Reading a nanobody interface, one step at a time

The surface this nanobody covers is a patchwork of helices and loops on a metalloenzyme domain-containing protein from Bacillota. Charged side chains lie there beside methionines and glycines, offering both polar partners and places to pack. All structures and binding outcomes described here are predicted by computation, and none is measured.

Target sequence: MKKVILILVDGLRPDAVESCGNPYGKELLGKGSYSLKAETVYPSVTLPCHVSLFLSVPPERHGTTTNTYTPQVRPINGLCEQLRLGNRKCAFFYNWEELRDLSRPSSLAYSYYVSGDINTYEKANEMVTENAISYIKEEKPDFAFVYLGLTDHVGHSHGWMGKEYMEACSLSLEEIRRIVDPFEAEYTIIITADHGGHGRSHGSREQEDMLIPLICIGPDFKPGKVFEDANICDIAPTIAALTETERAAEWEGKSLCVSAVSS

Starting nanobody (VHH): EVQLVESGGRLVRTGGSLRLSCAASGRTDDIAAMGWFRQAPGKEREVVAAIFNILGSTWHADFVKGRFTISRDNAKNTVYLQMNSLKPEDTAVYYCAAGFYVQDPSADAYWGQGTQVTVSS

Numbering runs sequentially along each chain, without an antibody scheme. In the binder's CDR2 loop, F52 rests against target D15, S19, M161 and M166. Binder I54, L55 and S57 gather around target D15, while binder W59 covers target M161 and G162. From CDR3, Y101, V102 and Q103 together reach target S19 to G21, G162, K163 and M166. Each step modifies the template, meaning the best design so far, and is judged against it.

Q: Is the F52L variant predicted to bind more strongly or more weakly?

A: Much more weakly, so the template stays. The CDR2 phenylalanine bridges two target segments, D15 and S19 on one side and M161 and M166 on the other. With leucine, no reliable binding arrangement emerges. Leucine is also hydrophobic, which suggests that the ring's size or flat shape matters.

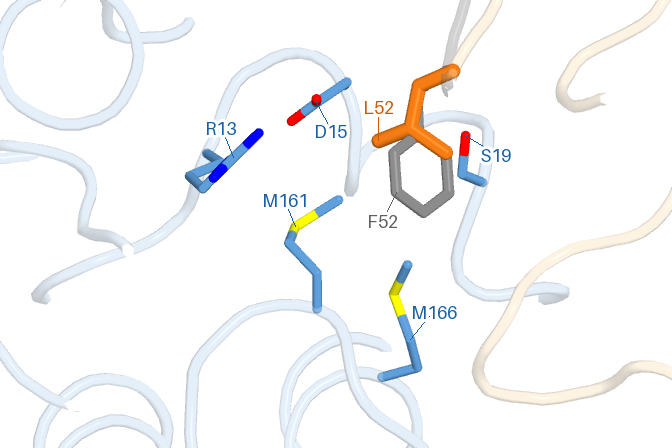
F52L laid onto the template's pose, with the old side chain gray, the new one orange, and target R13, D15, S19, M161 and M166 blue. Each close-up shows one of several predicted models, with close polar atoms joined by dashes; the text follows the consensus of the predictions, so the two can differ.

Q: True or false: with I54L, the binder is expected to bind less well than the template?

A: False; predicted binding is far better, and this becomes the template. In CDR2, isoleucine touches target D15 and L36, and leucine keeps both while adding P14. The two are isomers, so moving the branch farther from the backbone probably gives a closer fit.

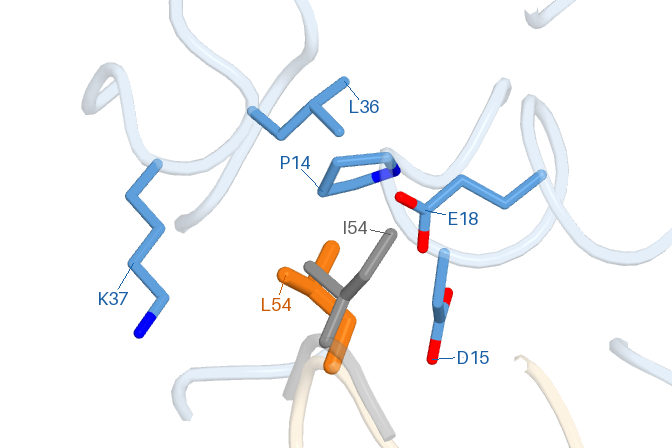
I54L beside target P14, D15, E18, L36 and K37.

Q: Compare the V102N variant with the template: which is modelled to bind more tightly?

A: The template, by a wide margin. This CDR3 valine lies against target G162 and K163, whereas the asparagine variant cannot be placed with confidence. A polar amide may be poorly suited to a spot where valine packs without needing hydrogen-bond partners.

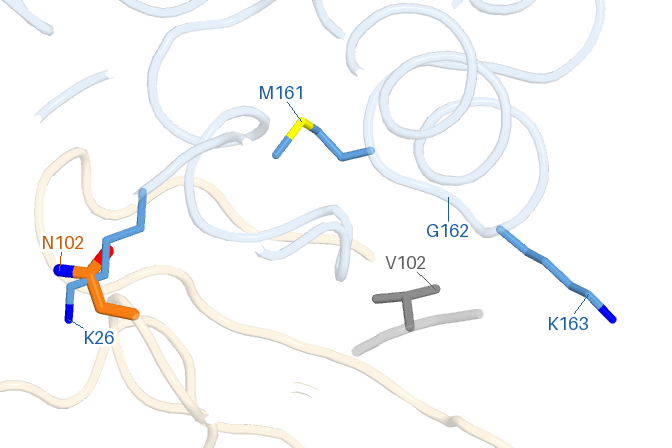
V102N laid onto the template's pose, near target M161, G162 and K163.

Q: If L54P and S57I were adopted together, would they be worth keeping?

A: No, predicted binding declines sharply, and the binder sits differently. In CDR2, proline touches target D15 and E18 but gives up P14 and L36. Isoleucine trades serine's hydrogen bonds to target R13 and D15 for packing against D15 and L211, still touching E208. Either a constrained backbone or the missing hydroxyl could be responsible.

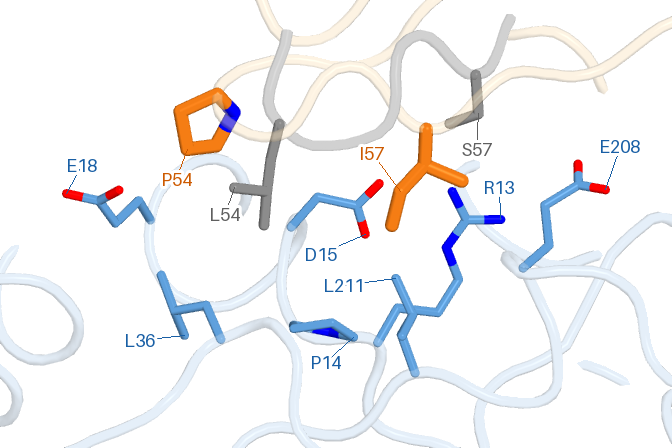
L54P and S57I among target R13, P14, D15, E18, L36, E208 and L211.

Q: Were the binder to carry F52D, how would it fare relative to the template?

A: Far worse, by prediction. The ring's contacts with target D15, S19, M161 and M166 give way to no dependable complex. Aspartate would put a negative charge near D15 and the methionines, although leucine's result suggests that losing the ring is damaging enough.

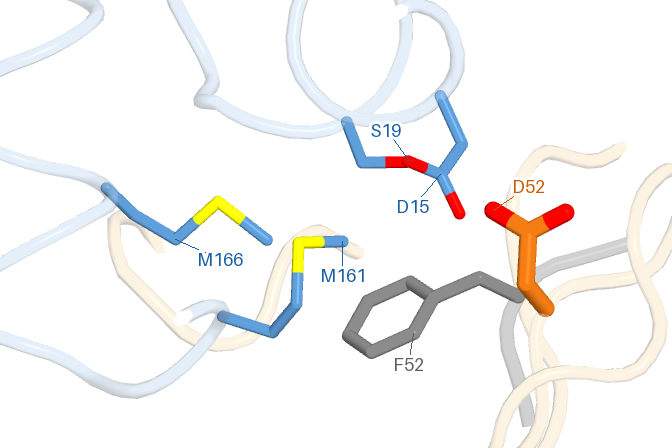
F52D laid onto the template's pose, with target D15, S19, M161 and M166.

Q: Is the combined effect of D29S and F100G on predicted affinity enhancing, neutral or detrimental?

A: Enhancing, and both enter the template. Binder position 29, in CDR1, makes no lasting target contact before or after. Neither does F100 in CDR3, but glycine there grazes target E18 through G21. Nearby, binder Y101 exchanges target S19 for C20 and M166, binder V102 leaves target G162, and binder Q103 moves its hydrogen bond from the backbone of target C20 to that of M161. Removing the ring may let CDR3 resettle, but neither substitution is tested alone.

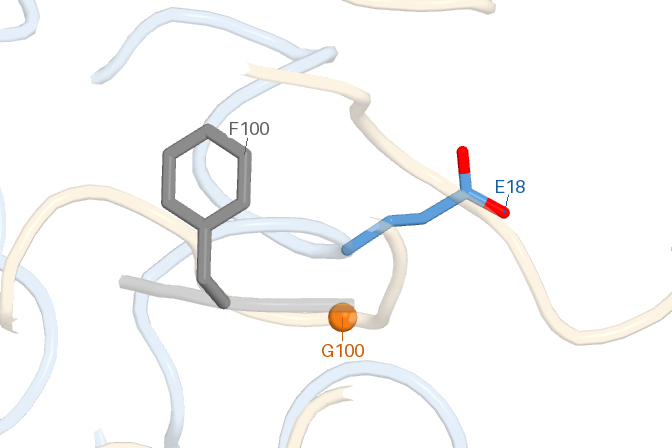
F100G near target E18, with the old binder laid onto the new pose.

Q: Which word fits the L54M variant's computed binding, stronger or weaker?

A: Weaker, so leucine stays. Methionine retains target P14, D15 and L36 but misses K37, which leucine reaches in this template. Binder F52 and S57 lose their contacts with target D15, and binder A32 loses target E18, while binder L55 and S57 make new contacts with target E208. The more flexible side chain may seat CDR2 less precisely.

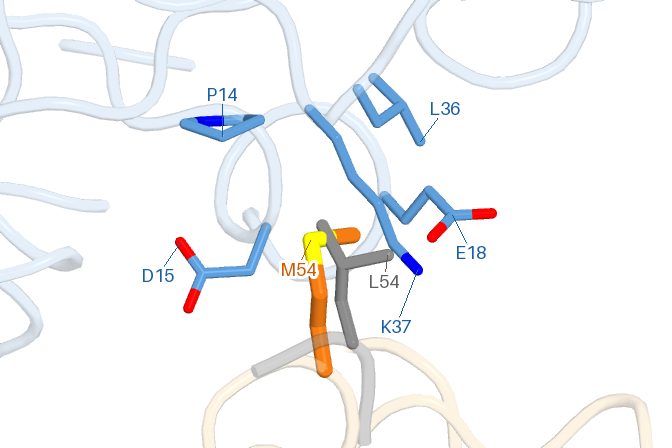
L54M beside target P14, D15, E18, L36 and K37.

Q: True or false: with Q103L, the binder no longer matches the template in predicted binding?

A: False; it does about as well, and the template keeps glutamine. Leucine cannot hydrogen-bond to the backbone of target M161, but it retains M166 and adds G162 and K163. Meanwhile binder F52 leaves target D15, and binder S57 swaps a hydrogen bond from target D15 to E208. Added packing plausibly offsets the losses.

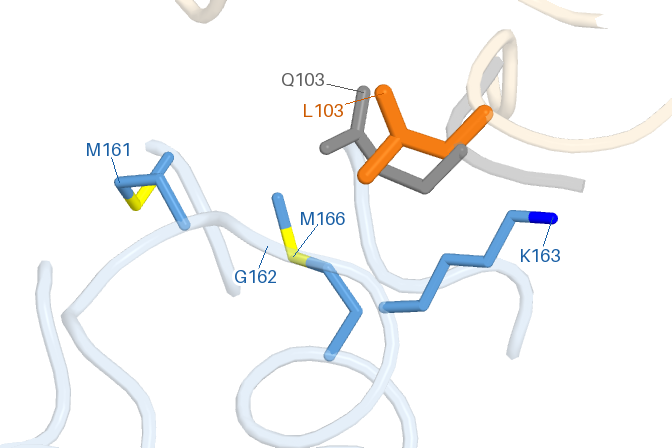
Q103L with target M161, G162, K163 and M166.

Q: Between the L55K variant and the template, which is expected to hold the target more tightly?

A: The template, by far. This CDR2 leucine leans on target D15 and L211, and its backbone hydrogen-bonds to Q207. Lysine might seem a natural partner for D15, yet no convincing complex is found. The cost of partly burying a charge may outweigh any attraction.

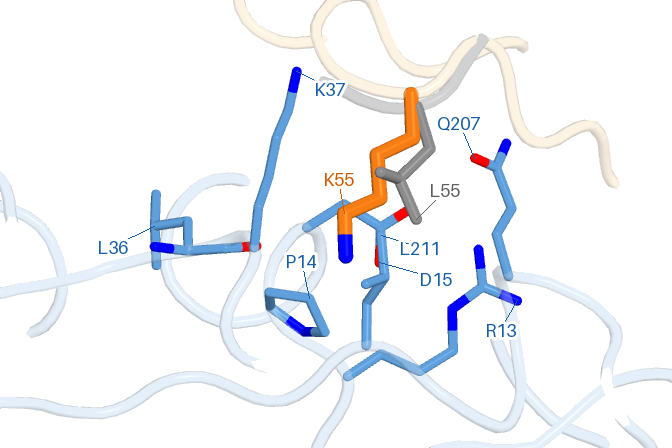
L55K laid onto the template's pose, near target R13, D15, K37, Q207 and L211.

Q: Would G100N be worth keeping for binding purposes?

A: Yes, predicted binding improves, and it joins the template. Where glycine only brushes the surface, asparagine hydrogen-bonds to target K26 and forms a backbone-to-backbone hydrogen bond with G21. The backbone of binder D30 also bonds to target K26, and binder Q103 gains target G162. A small amide seems well suited to this polar spot, since its oxygen can accept a hydrogen bond from lysine.

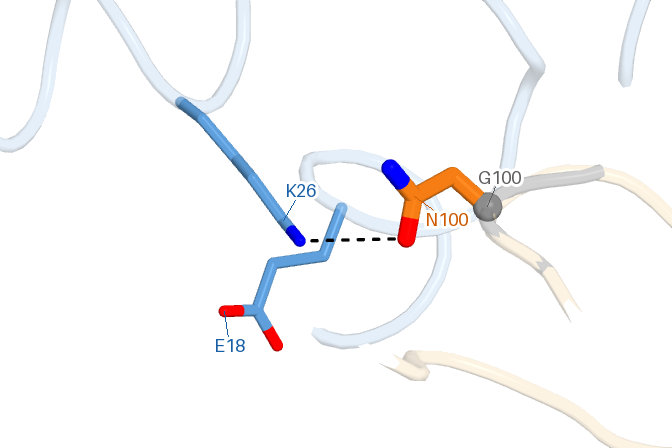
G100N with target E18 and K26.

Q: How would a binder carrying Q103G fare next to the template?

A: Far worse in the prediction. Glutamine bonds to the backbone of target M161 and lies along G162 and K163, while glycine only skims K163. The bond between binder N100 and target G21 also disappears. Since leucine is tolerated here, the position probably needs a side chain that fills the space more than it needs a hydrogen bond.

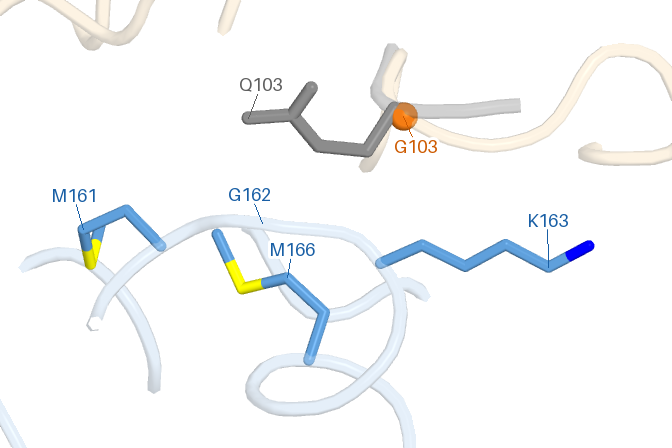
Q103G with target M161, G162, K163 and M166.

Q: How would you classify the effect of Y101D on computed affinity: enhancing, neutral or detrimental?

A: Strongly detrimental. This CDR3 tyrosine covers target C20, G21 and M166, and with aspartate the binder has no trustworthy placement. A short, charged side chain is presumably a poor replacement for a broad ring on this uncharged patch.

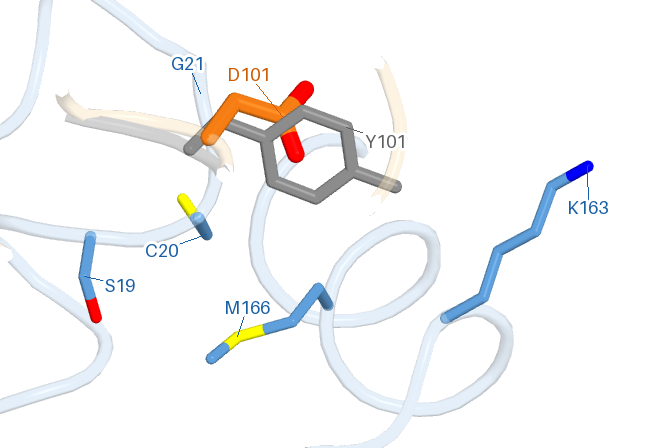
Y101D laid onto the template's pose, near target C20, G21 and M166.

Q: Stronger or weaker: which describes the W59F variant's predicted binding?

A: Much weaker, so tryptophan remains. Both CDR2 side chains rest on target M161 and G162, so the contacts do not explain the difference. Tryptophan's larger ring system may simply cover those residues more fully.

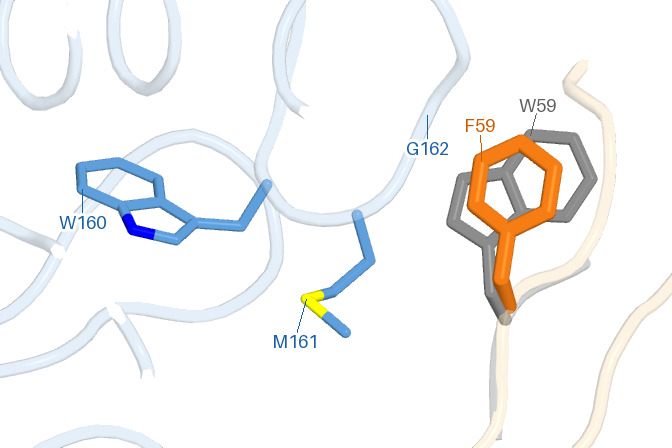
W59F against target W160, M161 and G162.

Q: True or false: A32D leaves the binder with weaker modelled binding than the template?

A: False; the two are about equal, and alanine is retained. This CDR1 alanine touches target E18 and S19. Aspartate forms a salt bridge with target K26 but sits against the like-charged E18. Hydrogen bonds from binder D30 to target K26 and from binder N100 to target G21 are lost. Gains and losses appear to cancel.

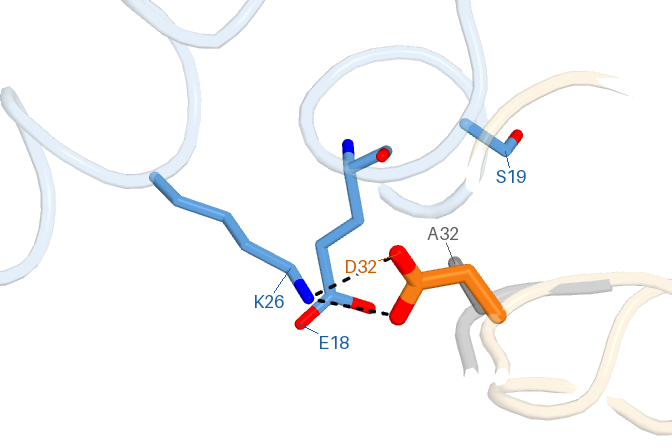
A32D beside target E18, S19 and K26.

Q: Set a variant carrying L54F and W59M against the template: which has the tighter predicted binding?

A: The template, by a large margin. Binder L54 normally meets target P14, D15 and L36, and binder W59 meets target M161 and G162, but the variant finds no settled position. The W59F result makes loss of tryptophan a plausible cause, though phenylalanine could also crowd position 54.

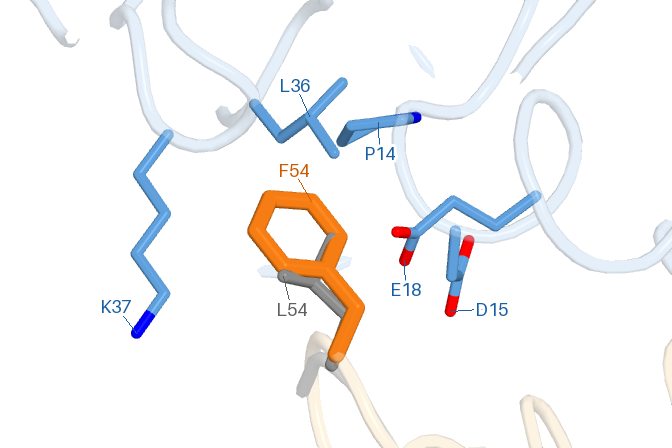
L54F laid onto the template's pose, near target P14, D15 and L36.

Q: If F52P and L54K were adopted, would the pair deserve to stay?

A: No, predicted binding falls steeply, and no credible complex remains. Proline removes the ring spanning target D15, S19, M161 and M166, while lysine brings charge to leucine's place by target P14, D15 and L36. Earlier substitutions at binder F52 suggest that ring loss could suffice, but the two effects cannot be separated.

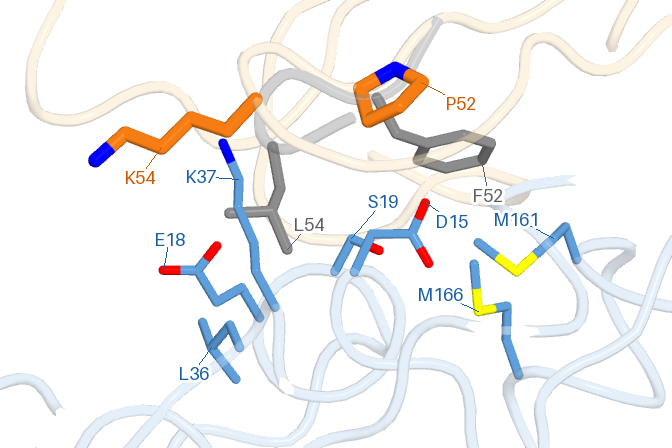
F52P and L54K laid onto the template's pose, with target D15, S19, L36, M161 and M166.

Q: Were the binder to carry L55Y, how would it compare with the template?

A: It is predicted to fare far worse. Tyrosine keeps leucine's packing against target D15 and L211 and adds a hydrogen bond to D15, but it touches Q207 without the former backbone hydrogen bond. In CDR3, N100 loses its bond to target G21, and D104 loses its packing and salt bridge with target K163. The larger ring may shift the binder enough to disturb distant contacts.

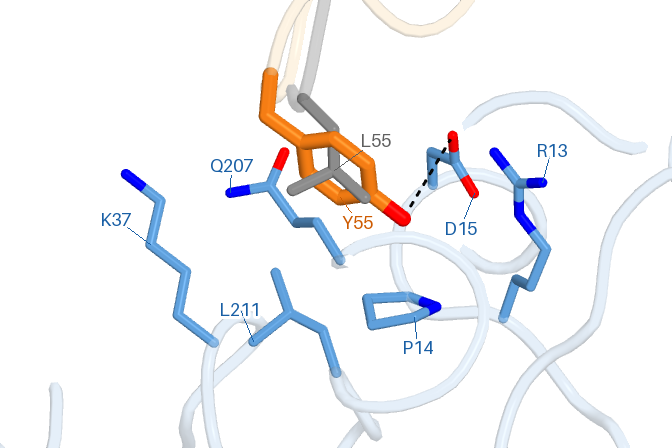
L55Y among target R13, P14, D15, K37, Q207 and L211.

The best design overall is the template established by G100N. It differs from the start by D29S, I54L and F100N, the last reached by way of glycine. It is predicted to bind far better than the start, and its interface is modelled with confidence.

Final sequence: EVQLVESGGRLVRTGGSLRLSCAASGRTSDIAAMGWFRQAPGKEREVVAAIFNLLGSTWHADFVKGRFTISRDNAKNTVYLQMNSLKPEDTAVYYCAAGNYVQDPSADAYWGQGTQVTVSS

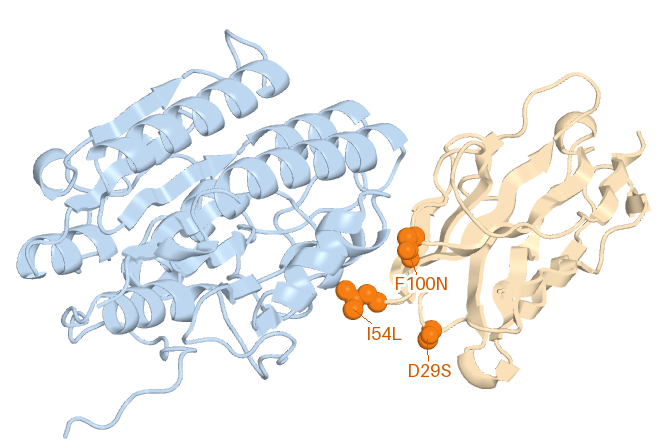
The whole final complex, with the target pale blue, the binder pale orange and the side chains that differ from the start as orange spheres.

For this target, the predictions favor aromatic side chains over the methionines and glycines: binder F52 reaching target M161 and M166, binder W59 on target M161 and G162, and binder Y101 on target C20, G21 and M166. Around target D15, they favor leucine at binder positions 54 and 55. Binder S57 supplies hydrogen bonds to target R13 and D15, although it is never varied alone.

In the binder's CDR3, the predictions prefer asparagine at 100, where it bonds to target K26, and valine over asparagine at 102, a comparison made before that loop's contacts shift. Position 103 accepts either glutamine or leucine, and CDR1 position 32 accepts alanine or aspartate.

They argue against shrinking the aromatic residues at binder positions 52, 59 and 101, introducing aspartate at 52 or 101, placing lysine or tyrosine at 55, and stripping the side chain from 103. A new hydrogen bond or salt bridge appears to help most when the contacts around it are preserved.